# Nanobody substitutions against a MerR family regulator

The target is a MerR HTH family regulatory protein from Desulfofustis glycolicus.

Target sequence: MKRYELIVDERRLLTIEELGRLVDVHPDLLQRFVVYGLIDPEIDKPCLLFADRAIVRIRKIQRLRGDLGLNLAGCGVVLDLLDRIDDLEREIHYLRSVF

Starting nanobody, numbered sequentially along the chain: QVQLVESGGGLVQAGGSLRLSCAASGRTFIIRITGWFRQAQGKEREFVATINLDDGSTYYTNSVKGRFTISRDDATNTVYLQMNSLKPEDTAIYYCAASHTSRGAGVGFGRYANYWGQGTQVTVSS

Backbone model:
Amino acid sequence: MKRYELIVDERRLLTIEELGRLVDVHPDLLQRFVVYGLIDPEIDKPCLLFADRAIVRIRKIQRLRGDLGLNLAGCGVVLDLLDRIDDLEREIHYLRSVF
Amino acid sequence: QVQLVESGGGLVQAGGSLRLSCAASGRTFIIRITGWFRQAQGKEREFVATINLDDGSTYYTNSVKGRFTISRDDATNTVYLQMNSLKPEDTAIYYCAASHTSRGAGVGFGRYANYWGQGTQVTVSS
């Protein structure tokens, strides 16, 4: 089982079609999310494969588009800022635990 | 500031095994993802494996899947690459890299890596 468990590590990965079904978004739009750098595949050969955390990120993108009317470039800016906030909060948490 | 030091490279016969180590020092708490790349003579650097230090998930390039295992020891801030069933085409300089973002936890890791080691030579003879 140990050897096969390493091989099955990829079972958590989703094709763009599977991901689209789970988040109710057409694969063509998800392809645009990739091109704009809004989501990252974990594997790109033989096809794009995504971890399940992409589901949460896609739902966030769709809220930004729906609630704020952002285009994809605008979503990119907001997501970059949110990622930066998360990194800074992680650093603050560490600094508080040392001091 | 993070420093990465690779070790464990060397000469090995085809079919043999090696374990590479990547020891991190400095502000190691900021590291989210650690990975390995390799560069053979005359070729572009290629992704080998990553480990996400937050959730433990791992990703491998297809040519090493089932033969290489990436793992970590948080107590020593060290990430390992266990390389089994080595082939002559695995011959390369192996680089450790690390990032402070959770993005790119797979094939795209090279775009996000902030810190790089100097590399360790692995040579697989027939």
């Amino acid at each position: 089982m140990k050897r096969y468990e390493l091989i099955v590590d990829e079972r958590r990965l989703l094709t763009i079609e599977e991901l689209g079904r789970l988040v109710d978004v057409h694969p063509d739009l998800l392809q645009r999310f990739v091109v704009y750098g809004l989501i990252d595949p974990e594997i790109d050969k033989p096809c794009l494969l995504f971890a399940d955390r992409a589901i949460v990120r896609i739902r966030k993108i769709q809220r930004l588009r729906g609630d704020l009317g952002l285009n994809l470039a605008g979503c990119g800016v907001v997501l970059d800022l949110l990622d930066r906030i998360d990194d800074l909060e992680r650093e603050i948490h560490y600094l508080r635990s040392v001091f | 500031q993070v420093q990465l030091v690779e070790s464990g490279g060397g000469l090995v016969q085809a079919g043999g095994s090696l374990r590479l180590s990547c020891a991190a020092s400095g502000r190691t708490f900021i590291i989210r993802i650690t990975g390995w790349f390799r560069q053979a003579q005359g070729k572009e650097r290629e992704f080998v494996a990553t480990i996400n230090l937050d959730d433990g998930s791992t990703y491998y390039t297809n040519s090493v899947k089932g033969r290489f295992t990436i793992s970590r020891d948080d107590a020593t801030n060290t990430v390992y690459l266990q390389m089994n069933s080595l082939k002559p085409e695995d011959t390369a300089i192996y680089y450790c890299a690390a990032s402070h973002t959770s993005r790119g936890a797979g094939v795209g890791f090279g775009r996000y890596a902030n810190y790089w080691g100097q590399g360790t030579q692995v040579t697989v003879s027939s």

All structures and outcomes described here are computed predictions, and none rests on a measurement.

## 1. A105Y

With A105Y, the binder likely ranks far below the starting design, which is the initial running best. Ala105, in CDR3, only grazes the target's Glu42 and Arg53, and the tyrosine mutant cannot be placed reliably on the target. There may be too little room here for an aromatic ring.

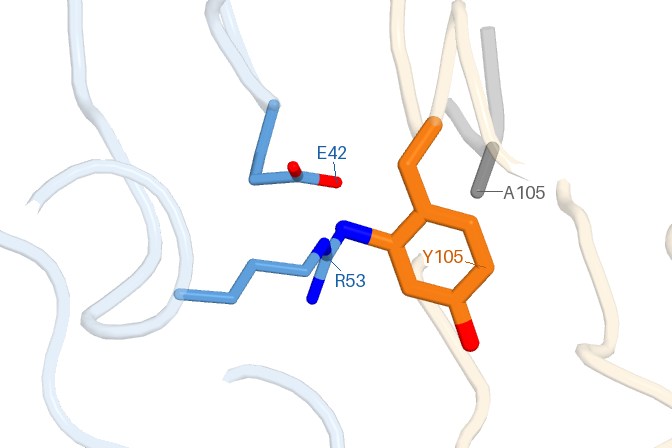
The A105Y site with target Glu42 and Arg53; close-ups show the old side chain in gray, the new one in orange and target residues in blue. In every panel, a dashed line is a polar contact in that particular model; the discussion ignores those that don't recur across predictions.

## 2. Y112R

Carrying Y112R, the binder forms a weaker predicted interaction than the running best. Tyr112, in CDR3, both lies against the target's loop residue Asp40 and hydrogen-bonds to it. Arginine might seem a natural partner for aspartate, but the mutant has no dependable pose in which to examine that pairing.

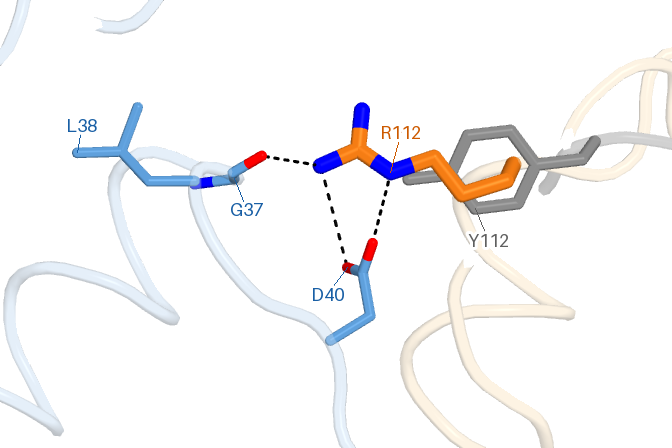
The Y112R site with target Gly37, Leu38 and Asp40.

## 3. F29H and S57D

The mutant combining F29H and S57D is predicted to be a better binder than the running best. In CDR1, Phe29 rests against Glu91 and Tyr94 on a target helix; histidine keeps the Tyr94 contact and hydrogen-bonds to Glu91. In CDR2, Ser57 has no lasting partner, whereas aspartate forms salt bridges with the target's Arg11 and Arg53.

The binder's Asp55 also pairs with Arg53, while its Arg103 loses a salt bridge to Asp80. Both substitutions supply complementary polar groups, so the credit cannot be divided. Both are carried forward in the new running best.

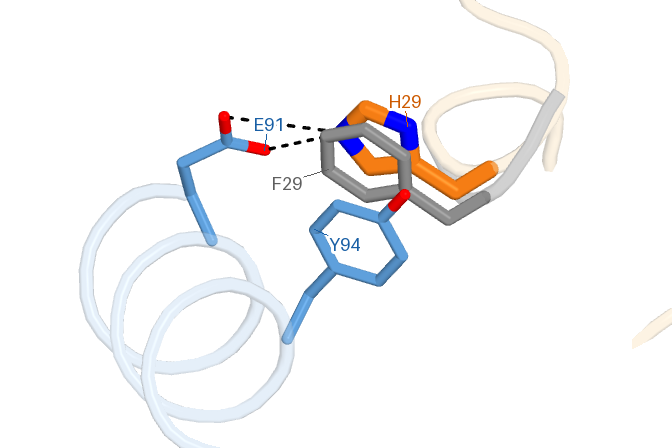
The F29H site with target Glu91 and Tyr94.

## 4. Y59M

For Y59M, the model indicates impaired binding. In the running best, Tyr59 of CDR2 contacts the target's Arg11, Leu13 and Glu42 and hydrogen-bonds to Arg53. Methionine retains only the Arg11 and Glu42 contacts, and the binder's Asp55 also loses its bridge to Arg53. The site appears to use both the breadth of the ring and its hydroxyl.

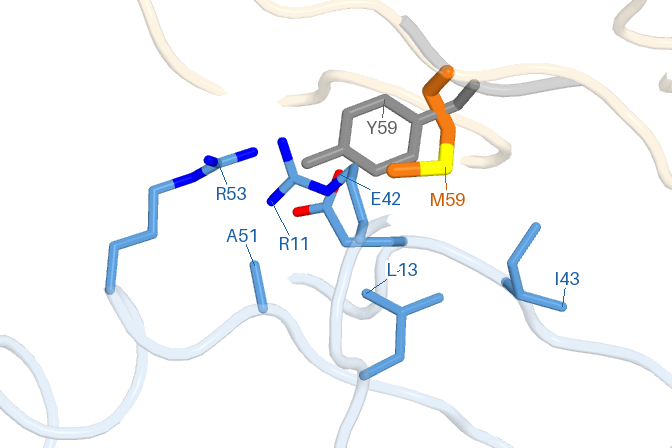
The Y59M site with target residues including Arg11, Leu13, Glu42 and Arg53.

## 5. R103W

R103W likely places the binder far below the running best. Arg103, in CDR3, forms a salt bridge with the target's Asp40 and a hydrogen bond to the Gly37 backbone, despite the like charge of target Arg57 nearby. Tryptophan yields no trustworthy pose. Losing the positive charge and adding a rigid ring probably outweigh any relief from repulsion.

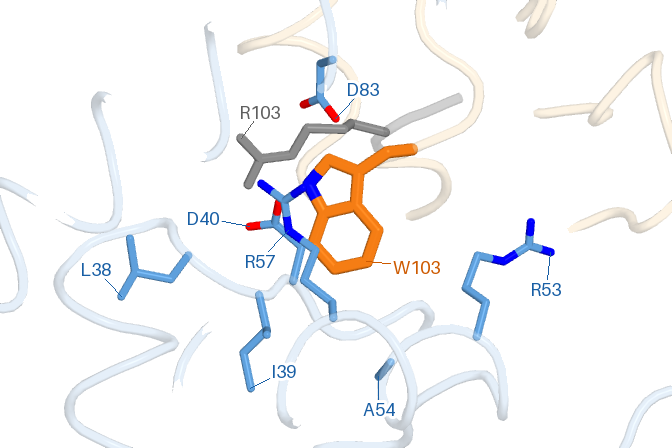
The R103W site with target residues including Asp40, Arg53, Arg57 and Asp83.

## 6. V107N

Carrying V107N, the binder is expected to interact far more weakly than the running best. Val107, in CDR3, lies along the target loop from Glu42 to Asp44 and makes a main-chain hydrogen bond with Glu42. With asparagine, the modelled placement becomes uncertain. Valine's branched, nonpolar side chain favors an extended backbone and may help hold the two chains together.

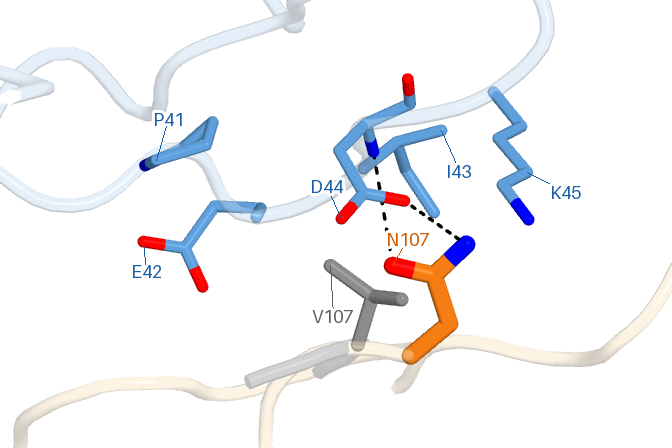
The V107N site with the target loop from Pro41 to Lys45.

## 7. D57Y

The D57Y mutant is predicted to be a worse binder than the running best. Tyrosine still rests against the target's Arg11 but cannot form the salt bridges that Asp57 makes with Arg11 and Arg53. A new backbone hydrogen bond from the binder's Gly106 to Glu42 does not compensate, which suggests that negative charge matters at position 57.

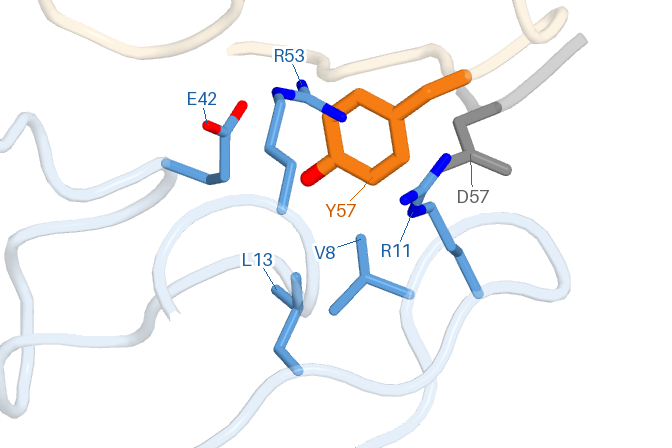
The D57Y site with target residues including Arg11, Leu13, Glu42 and Arg53.

## 8. H29I and R32L

For H29I together with R32L, the computed result is impaired binding. Isoleucine gives up the hydrogen bond to the target's Glu91 and the contact with Tyr94. Leucine, also in CDR1, stays against target Arg90 and removes a like-charge pairing, but forfeits Arg32's salt bridges to Asp86 and Asp87.

The binder shifts, gaining contacts from Ile30 to Tyr94, Thr101 to Asp87 and Arg103 to Asp80, but losing salt bridges from Arg27 to Glu91 and Asp57 to Arg11. This charged helix seems to prefer polar partners, although neither substitution can be blamed alone.

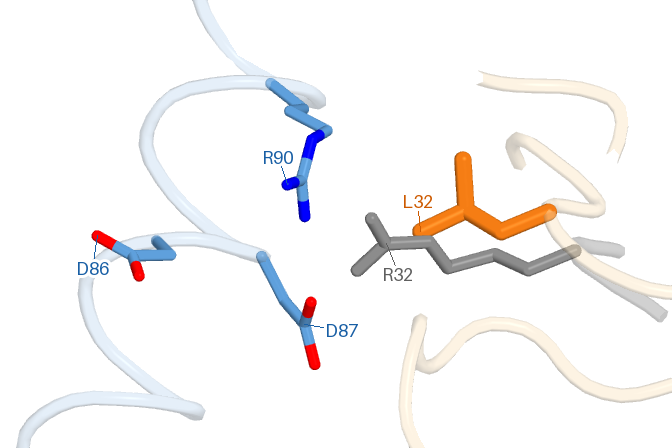
The R32L site with target Asp86, Asp87 and Arg90.

## 9. H29F and A105Y

With H29F and A105Y, the binder likely falls far below the running best, and no reliable pose emerges. Phenylalanine cannot reproduce His29's hydrogen bond to the target's Glu91, while tyrosine replaces an alanine that just brushes Pro41, Glu42 and Arg53. A105Y alone had a similar effect in the starting design, so it may suffice to explain the loss.

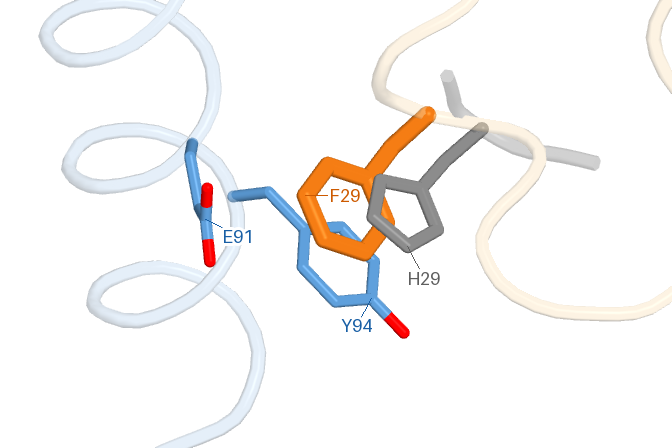
The H29F site with target Glu91 and Tyr94.

## 10. G108S

Carrying G108S, the binder forms a far stronger predicted interaction than the running best. Gly108, in CDR3, has no persistent target contact. Serine settles against the target's Asp40 and hydrogen-bonds to the Pro41 backbone, and the binder's neighboring Val107 gains contact with Pro41.

A small hydroxyl side chain can satisfy an exposed backbone group with little added bulk, and replacing glycine may also steady CDR3. G108S joins F29H and S57D in the running best.

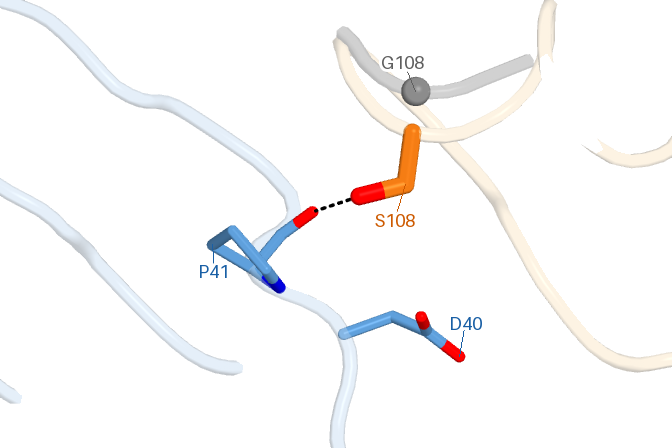
The G108S site with target Asp40 and Pro41.

## 11. H29S

The H29S mutant is expected to bind less well than the running best. Serine still touches the target's Tyr94 but loses both the hydrogen bond and the packing that histidine provides at Glu91. Polarity alone seems insufficient, as the side chain probably also needs the length to reach the glutamate.

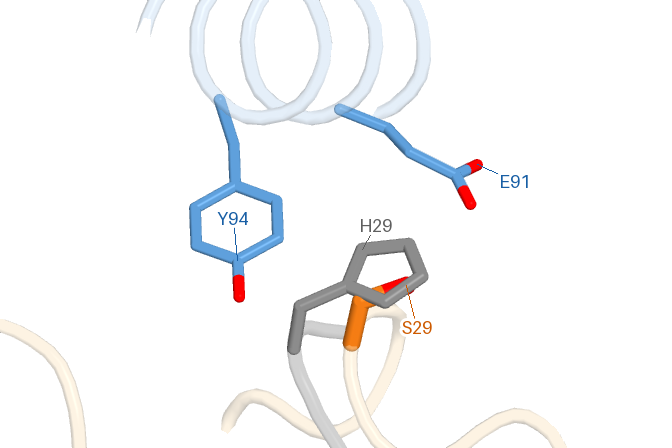
The H29S site with target Glu91 and Tyr94.

## 12. Y112N

For Y112N, the model indicates severely impaired binding. Asparagine scarcely reaches the target's Asp40, losing tyrosine's hydrogen bond and close fit. The binder's Asp57 also loses its bridge to Arg11, and Val107 its contact with Pro41. New hydrogen bonds from Tyr59 to Arg53, and from the Ala105 and Gly106 backbones to Glu42, do not make up for this. Tyrosine may help support the wider interface.

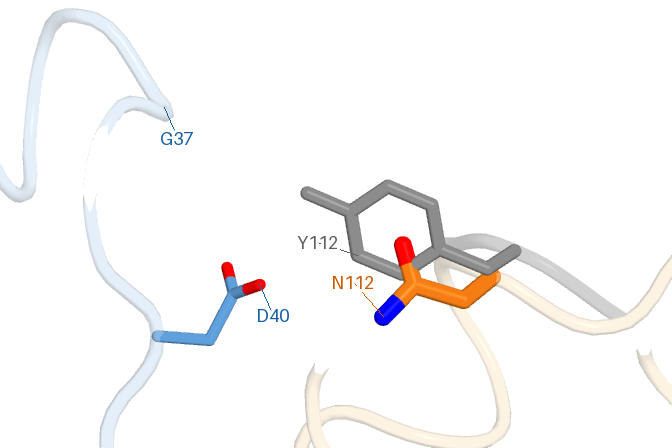
The Y112N site with target Gly37 and Asp40.

## 13. Y112R

With Y112R, now in a binder containing His29, Asp57 and Ser108, the design again likely ranks below the running best. This time a pose is available, in which arginine forms a salt bridge with the target's Asp40 and hydrogen-bonds to the Gly37 backbone. Tyrosine's packing is lost, however. Since the binder's Arg103 and Arg111 already pair with Asp40, a third positive charge may be worth less than the ring.

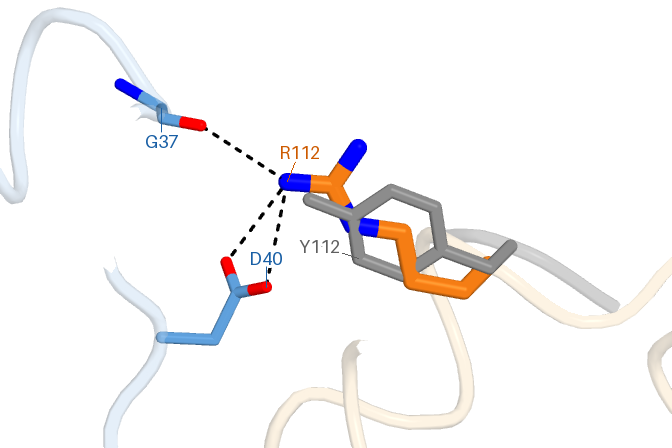
The Y112R site with target Gly37 and Asp40.

## 14. D57W

Carrying D57W, the binder forms a far weaker modelled interaction than the running best. Tryptophan lies against the target's Arg11 and Glu42, but both salt bridges of Asp57 disappear and the binder moves. Its Tyr59 trades Glu42 for Ile43, Arg32 loses its bridge to Asp87, and framework Asn62 loses a hydrogen bond to the Lys45 backbone. As with tyrosine, the charge is gone, and the larger ring may explain the added disruption.

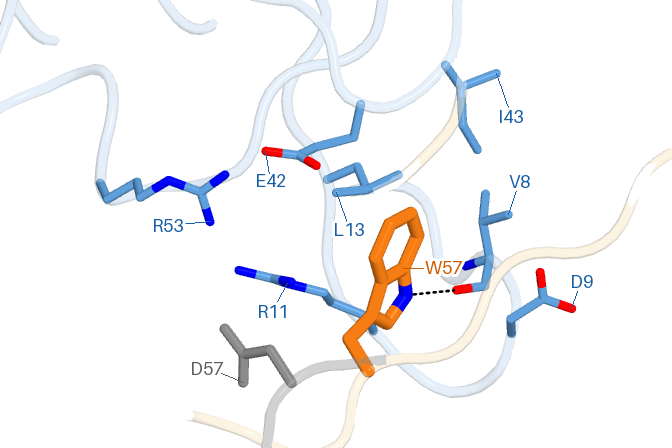
The D57W site with target residues including Arg11, Glu42, Ile43 and Arg53.

## 15. S102R

The S102R mutant is predicted to be about as good a binder as the running best, and is not retained. Ser102, in CDR3, has no regular target partner, and arginine only skims the target's Asp86. An opposite charge nearby seems to offer little when no salt bridge forms.

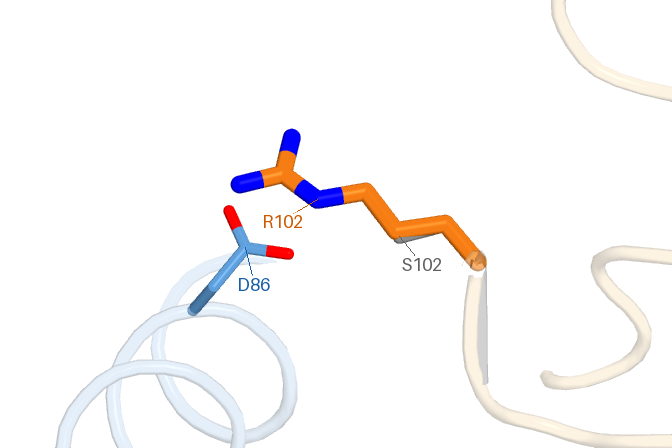
The S102R site with target Asp86.

## 16. H100T

For H100T, computed binding is essentially unaltered, and the running best stands. Histidine and threonine at this CDR3 position both make only glancing contact with the target's Asp87, consistent with a peripheral role. The binder's Tyr59 gains contact with Leu13, without evident benefit.

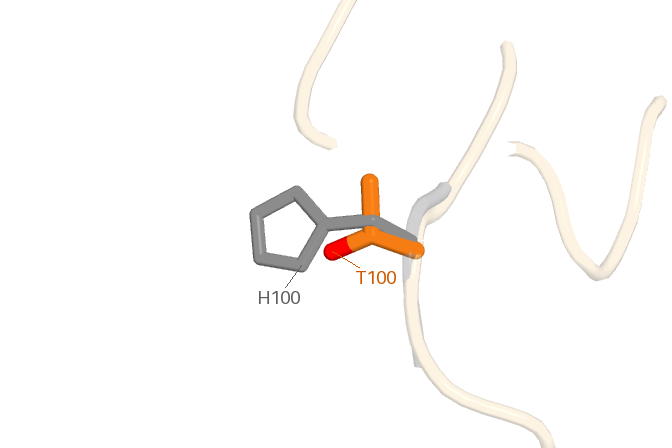
The H100T site, with no target residue close enough to be drawn.

## 17. A105S

With A105S, the binder likely ranks alongside the running best, so alanine is kept. Serine turns slight contacts with the target's Pro41 and Glu42 into hydrogen bonds with Glu42 and Arg53, and the binder's Tyr59 again reaches Leu13. The new bonds may merely replace bonds to water. Together with A105Y, this suggests that small size matters more here than polarity.

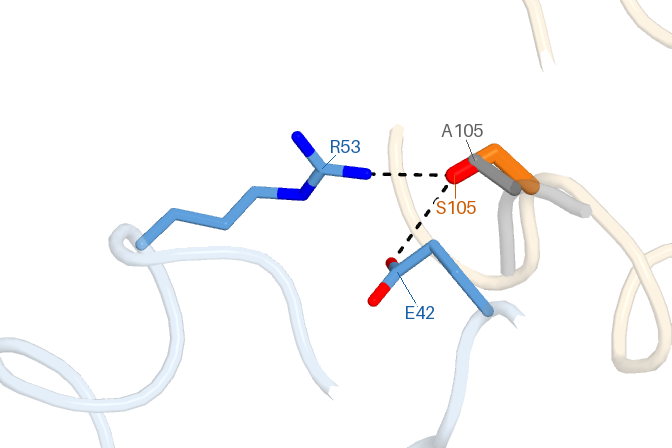
The A105S site with target Glu42 and Arg53.

## 18. D57E and R111I

Carrying D57E and R111I, the binder is expected to interact far more weakly than the running best, and its pose is unresolved. Glutamate keeps the charge of Asp57 but lengthens the side chain facing the target's Arg11 and Arg53. Isoleucine, in CDR3, cannot make Arg111's salt bridge to Asp40. Either change could be responsible, since neither is tested alone.

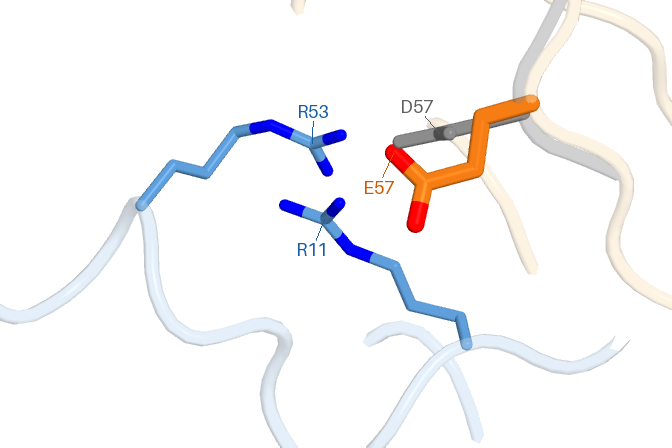
The D57E site with target Arg11 and Arg53, with the mutant laid onto the earlier design's pose.

## 19. F109L

The F109L mutant is predicted to be a better binder than the running best, and replaces it. Neither phenylalanine nor leucine at this CDR3 position holds a contact with the target, so direct contacts do not explain the gain.

Elsewhere, the binder's His29 backbone hydrogen-bonds to target Arg90, framework Phe47 meets Ile43, and Tyr59 meets Leu13. Meanwhile Asn62 loses its bond to Lys45, and Ser108 its packing against Asp40. The smaller side chain may let the binder seat itself differently.

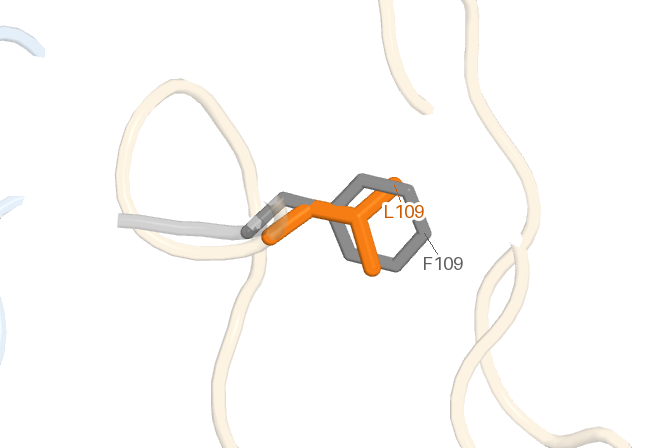
The F109L site, with no target residue close enough to be drawn.

## The resulting design and the target's preferences

The overall best design carries F29H, S57D, G108S and F109L. It is predicted to bind far better than the starting nanobody, with a confidently modelled interface.

Final sequence: QVQLVESGGGLVQAGGSLRLSCAASGRTHIIRITGWFRQAQGKEREFVATINLDDGDTYYTNSVKGRFTISRDDATNTVYLQMNSLKPEDTAIYYCAASHTSRGAGVSLGRYANYWGQGTQVTVSS

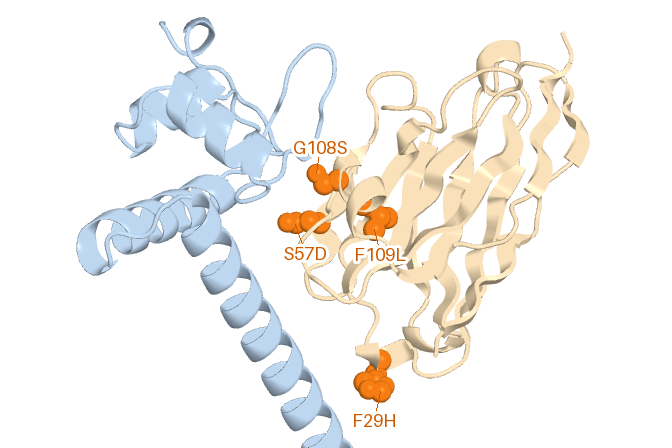
The final complex, with the target in pale blue, the binder in pale orange and side chains that differ from the start as orange spheres.

Along the target loop from Gly37 to Asp44, the predictions favor a closely fitted CDR3. Arg103 pairs with target Asp40, Asp80 and Asp83, Val107 lies along the loop, Ser108 bonds to the Pro41 backbone, and Tyr112 offers Asp40 both a ring and a hydroxyl. Position 105 suits alanine or serine, and leucine is preferred to phenylalanine at 109. Arg111 is prudent to keep, although its contribution is not isolated.

At the target's Arg11 and Arg53, the predictions favor a short acidic side chain at binder position 57, with Tyr59 alongside. On the helix bearing Asp86, Asp87, Arg90, Glu91 and Tyr94, they favor histidine at 29, accompanied by the salt bridges of the binder's Arg27, Arg32 and Asp54. The substitutions tried at 100 and 102 make little difference.

The predictions argue against large aromatic residues at binder positions 57, 103 and 105, asparagine at 107, and shortening His29 to serine. They also disfavor replacing Tyr59 or Tyr112, even when the replacement offers a new salt bridge.